# An antibody interface on a corrinoid protein

The target is the B12-binding domain of monomethylamine corrinoid protein 1 from *Methanosarcina acetivorans*.

Target sequence: TGLAITFVAEGDIHDIGHRLVTTMLGANGFDILDLGTDVLNETVVEEAAKHKGEKVLLVGSALMTTSMLGQKDLMDRLREENLRDSVKCMFGGAPVSSKWIDEIGADATAENAAEAAKVALNIMK

Starting antibody Fv: VH: QVQLVQSGAEVKKPGASVKVSCKASGYTFTRSLINWMRQAPGQGLEWMGWINPKDGETTYADKFQGRVTFTLDTSISTAYMELSRLRSDDTAVYYCARGFKLGPNIIINKWGQGTLVTVSS VL: DVVMTQSPLSLPVTLGQPASISCRSSQSLVDSEGDSLLHWYLQKPGQSPQLLIYLALYQLWGVPDRFSGSGSGTDFTLKISRVEAEDVGVYYCMQSLESPPTFGQGTKLEIK

The site comprises helical residues R19, L20, T22, T23, M24, G26, A27, N28 and L121, loop residues G29 and F30, and strand residues L3, D31 and I32.

Antibody residues are marked HC (heavy chain) or LC (light chain) and numbered sequentially along each chain; unmarked residues are the target's. All structures and binding outcomes here are computational estimates, not measurements. Each round modifies the baseline, the best design so far, which changes only where stated.

## The CDR-H3 contact patch and its flanks

HC Y27 grazes D31, HC F100 rests against T23, G26 and I32, and LC L60 covers A27 and N28. What happens with HC Y27H, HC F100V and LC L60D together?

The predicted effect is strongly negative, and no reliable binding orientation emerges. Shrinking an aromatic contact or burying a charge could be responsible, but neither is isolated.

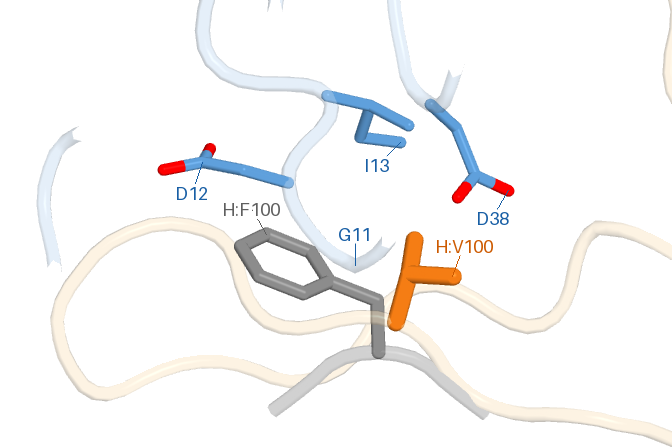
HC F100V near target G11, D12, I13 and D38 (blue), with the old binder overlaid on the new pose, the old side chain gray and the new orange. These views use one predicted model apiece and draw its polar contacts as dashes; some don't hold up in repeat predictions, and the text doesn't count them.

HC L102, in CDR-H3, lies against R19 and T23. How does HC L102P fare?

Predicted binding is about the same. Proline keeps only T23, while LC E33 gains a salt bridge to R19, possibly compensating.

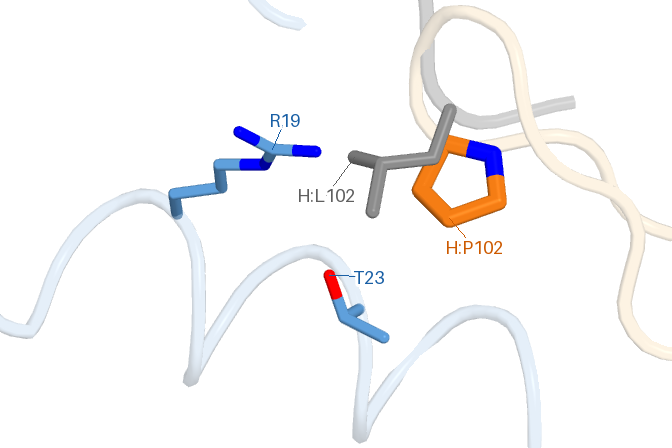
HC L102P beside target R19 and T23.

What if that leucine, touching R19 and T23, becomes polar through HC L102Q?

This design is predicted to bind more tightly and becomes the baseline. Glutamine meets T22 and hydrogen-bonds to D34, suggesting that its amide uses polar partners unavailable to leucine.

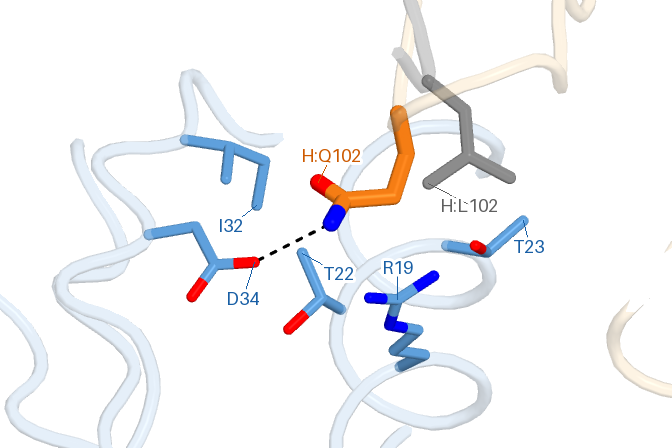
HC L102Q among target R19, T22, T23, I32 and D34.

## CDR-H1 and the surrounding loops

HC R31 touches L3, forms salt bridges with D31 and E54, and hydrogen-bonds to H51. LC V30 has no lasting contact, while LC W61 touches K118 and L121 and bonds to N28 through its backbone. What follows from HC R31L, LC V30L and LC W61S?

The combination is expected to help, and all three substitutions enter the baseline. HC L31 rests on D31, LC L30 stays clear, and LC S61 keeps only the backbone bond. HC R98 trades backbone partners G26 and F30 for G29 and gains a salt bridge to D31, while HC Q102 adds a bond to T23's backbone. Removing one arginine may free D31 for the other, though no single substitution can be credited.

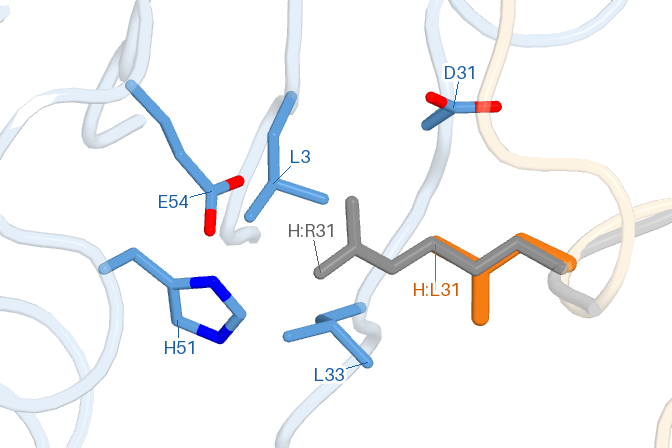
HC R31L near target L3, D31, L33, H51 and E54.

HC T30, in CDR-H1, makes no consistent contact. What does HC T30Y do?

It is predicted to be harmless, without benefit. Tyrosine also finds no partner, and HC Q102 loses its bonds to T23 at no apparent cost.

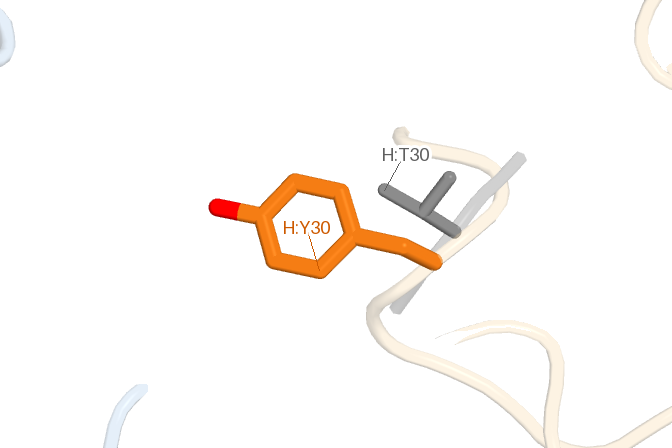
HC T30Y, with no target residue close enough to draw.

## Along CDR-H3 and across to the light chain

HC P104 also lacks a steady partner. How does HC P104D compare?

It is expected to hurt slightly. Aspartate stays unpaired, and HC R98 leaves G29 and D31 for its earlier partners. Proline's rigidity may help position the loop.

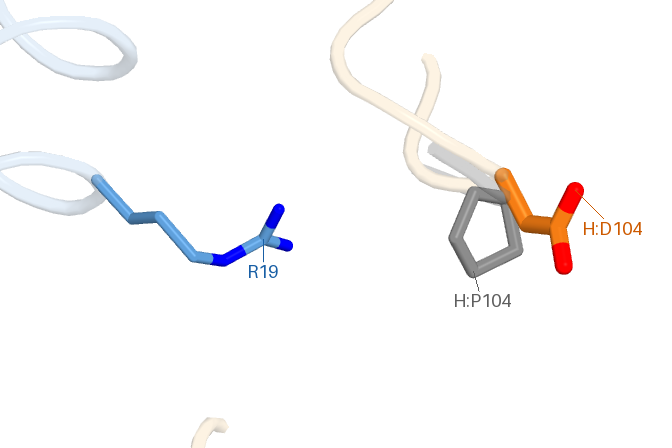
HC P104D near target R19.

HC L31 touches D31, HC Q102 engages T22, T23 and D34, and LC S61 bonds to N28. What comes of reverting them with HC L31R, HC Q102L and LC S61W?

The design is predicted to bind much more weakly. HC R31 reclaims D31 as HC R98 loses it, HC L102 meets R19 and T23 without hydrogen bonds, and LC W61 reaches L121 and K125. The remaining substitution, LC V30L, apparently cannot sustain the gains alone.

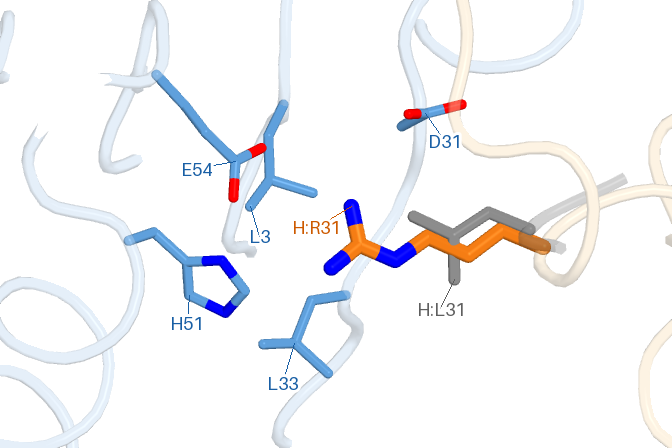
HC L31R near target L3, D31, L33, H51 and E54.

Suppose only the glutamine contacting T22, T23 and D34 changes. What is the effect of HC Q102P?

The predicted effect is negative. Proline touches T23 without hydrogen bonding, and HC R98 loses D31. Proline matched leucine earlier, but probably cannot replace what the amide adds.

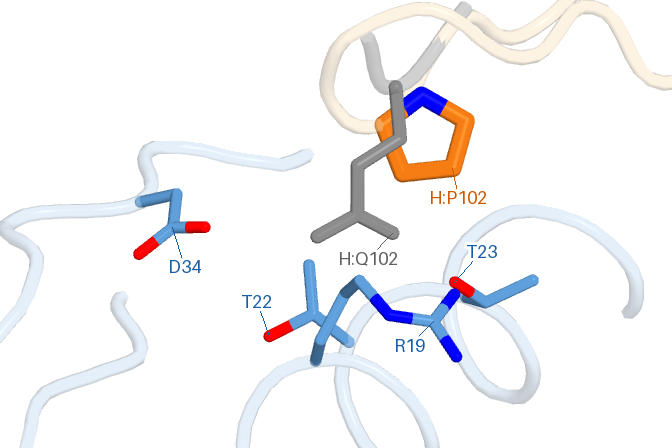
HC Q102P beside target R19, T22, T23 and D34.

LC D35, in CDR-L1, just brushes L20. Does LC D35I change anything?

The predicted effect is neutral. Isoleucine likewise only brushes L20, probably too distantly for useful hydrophobic burial. HC R98 loses D31 here too, so that bridge alone cannot explain every outcome.

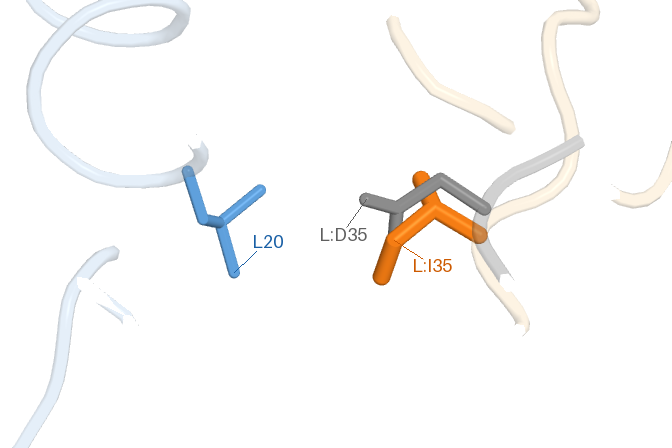
LC D35I near target L20.

HC R98 bonds to G29's backbone and pairs with D31. How does HC R98N fare?

It is predicted to be very harmful. Asparagine holds no stable contact, and HC Q102 loses its bonds to T23. Arginine's reach and positive charge both plausibly matter.

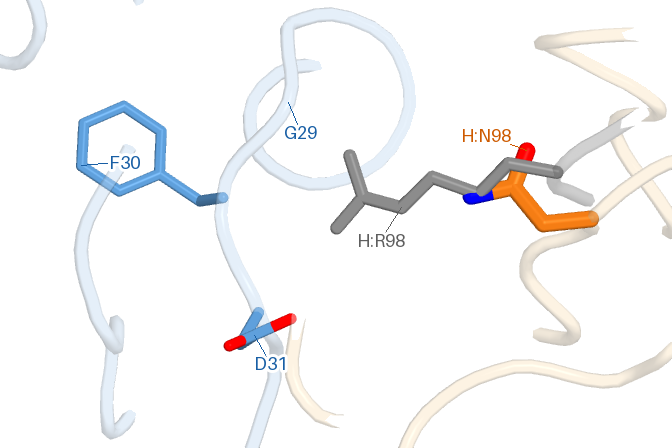
HC R98N near target G29, F30 and D31.

LC L60, in CDR-L2, sits against A27 and N28. What about LC L60Q?

Little change in binding is expected. Glutamine bonds to A27's backbone while HC N109 loses its own bond there, perhaps an even exchange.

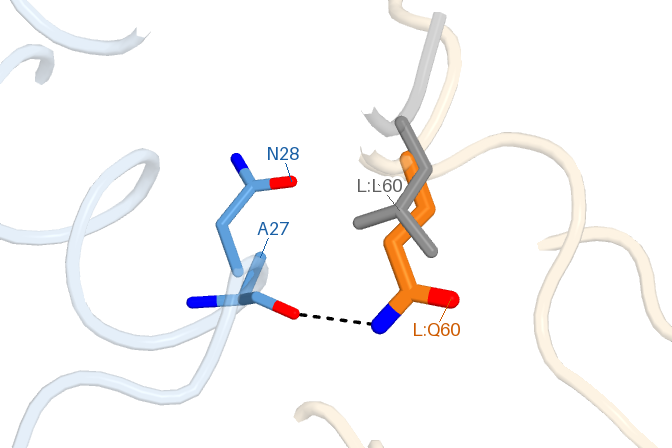
LC L60Q beside target A27 and N28.

Return to HC L31 on D31, HC Q102 on T22, T23 and D34, and LC S61 on N28. What do HC L31R, HC Q102I and LC S61W produce?

The predicted effect is slightly negative. HC R31 and LC W61 recover their starting contacts, HC R98 loses D31, and HC I102 rests on T22. Only isoleucine distinguishes this design from the earlier, much poorer reversion, suggesting that its shape fits better than leucine's.

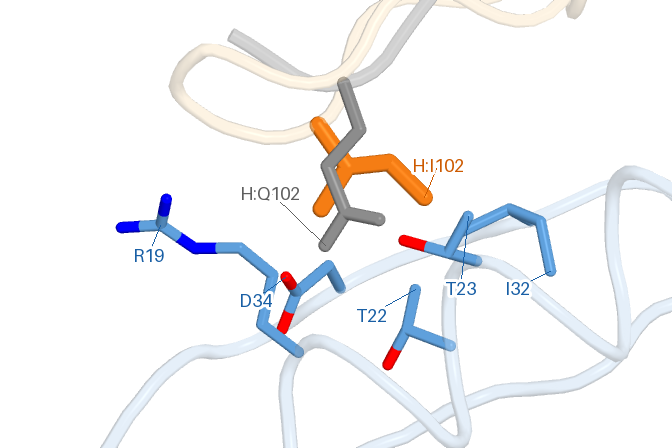
HC Q102I among target R19, T22, T23, I32 and D34.

## CDR-L1 beside R19

LC E33 forms a salt bridge with R19 but lies near the similarly charged D15. What does neutralizing it with LC E33Q do?

The substitution is predicted to be harmless. Glutamine still touches R19, and lost attraction may balance relieved repulsion.

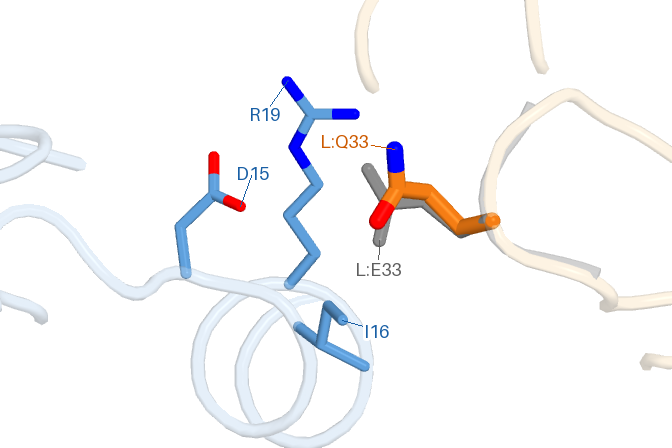
LC E33Q near target D15, I16 and R19.

LC L37 has no persistent target contact. How does the bulkier LC L37W fare?

It is predicted to be helpful and joins the baseline. Tryptophan only skims R19 and T23, while HC Q102 loses contact with T22 and with T23's backbone. The contacts do not explain the gain; the ring might support neighboring loops.

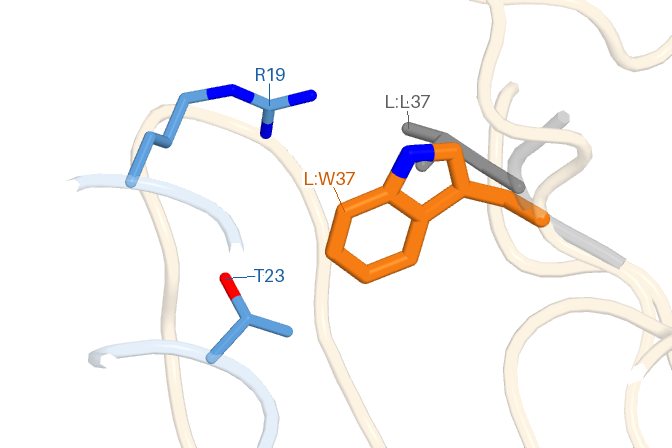
LC L37W near target R19 and T23.

## From the target's strand to its helix

HC T30 has no regular partner, HC L31 touches D31, and LC L60 touches N28. What results from HC T30R, HC L31N and LC L60D?

They are expected to hurt greatly, and the antibody can no longer be placed with confidence. Both rounds containing LC L60D end this way, suggesting a cost to burying carboxylate near A27 and N28, although it is never tested alone.

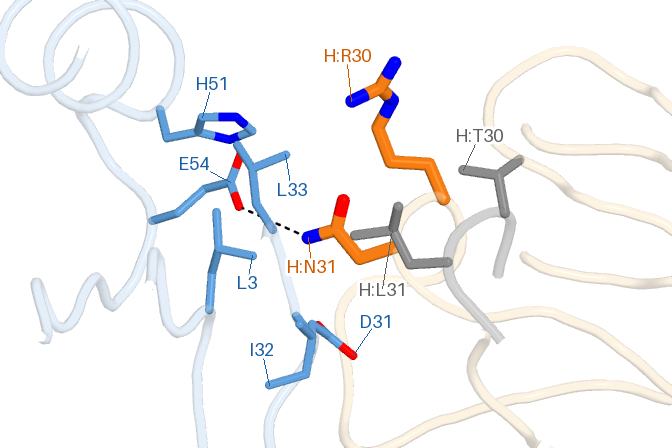
HC L31N and HC T30R near target L3, D31, I32, L33, H51 and E54.

HC T28 bonds to D31, framework residue LC Y54 contacts M24, A27 and N28, and LC S61 bonds to N28. How do HC T28E, LC Y54T and LC S61N compare?

Predicted binding holds roughly level. HC E28 and LC N61 keep their backbone bonds, which need no particular side chain. LC T54 retains only M24, a loss perhaps offset by LC N61 reaching L121.

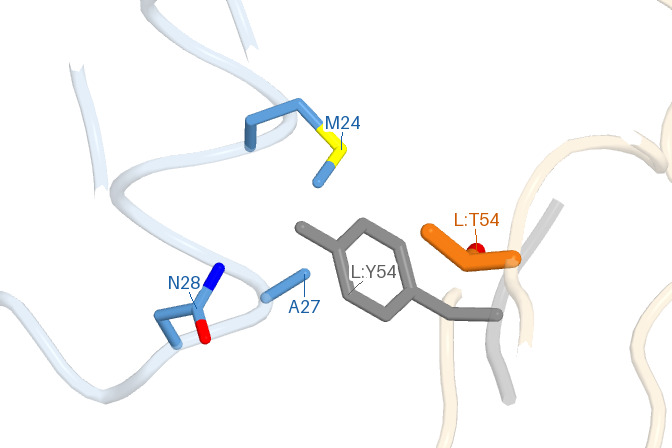
LC Y54T beside target M24, A27 and N28.

HC Q102 now lies against R19 and hydrogen-bonds to T23. What does HC Q102P do in this setting?

The variant is predicted to bind more weakly. Proline touches T23 and bonds to R19 through its backbone, apparently too little to replace the amide's bond to T23.

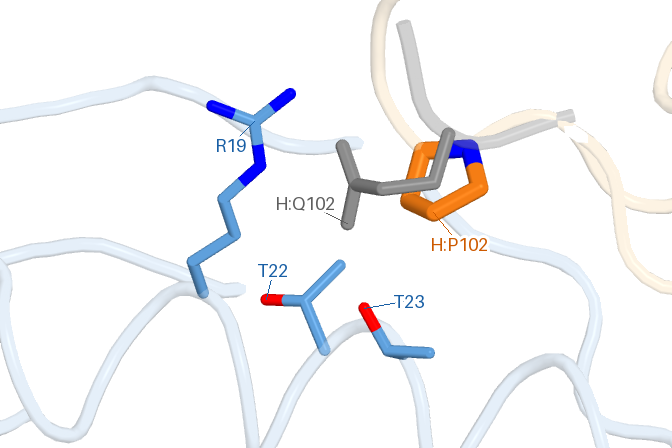
HC Q102P beside target R19, T22 and T23.

## The whole interface

The best design carries HC R31L, HC L102Q, LC V30L, LC L37W and LC W61S, and is predicted to bind far more tightly than the start.

Its sequence: VH: QVQLVQSGAEVKKPGASVKVSCKASGYTFTLSLINWMRQAPGQGLEWMGWINPKDGETTYADKFQGRVTFTLDTSISTAYMELSRLRSDDTAVYYCARGFKQGPNIIINKWGQGTLVTVSS VL: DVVMTQSPLSLPVTLGQPASISCRSSQSLLDSEGDSWLHWYLQKPGQSPQLLIYLALYQLSGVPDRFSGSGSGTDFTLKISRVEAEDVGVYYCMQSLESPPTFGQGTKLEIK

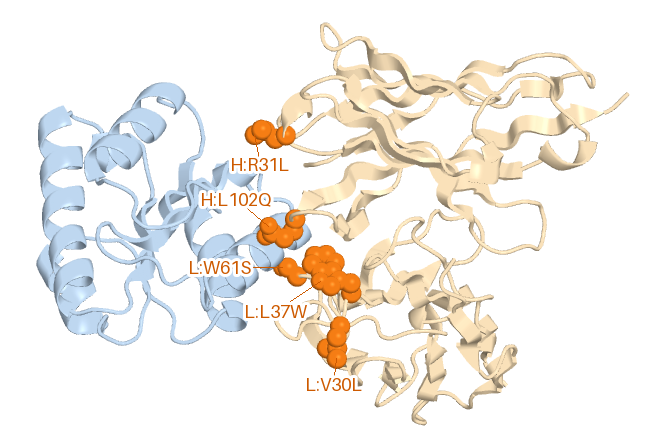
The final complex, with the target pale blue, the antibody pale orange and the substituted side chains as orange spheres.

The predictions favor an interface centered on CDR-H3, with a long cation at HC R98 for G29 and D31 and a flexible amide at HC Q102 for T23. The best model also keeps aromatic HC F100 against the helix and I32, and polar HC N109 on the backbone of G26 and A27.

Around that center, LC Y54 and LC Y58 cover M24, while acidic LC D31 and LC D35 pair with R19, though LC Y54 and LC D35 appear replaceable. Bulky LC W37 is favored, as are uncharged HC L31 and small LC S61 in combination.

The predictions argue against shortening HC R98, replacing HC Q102 with leucine or proline, and, more mildly, putting aspartate at HC P104. A neutral side chain looks safest at LC L60, and a second arginine competing for D31 is probably best avoided.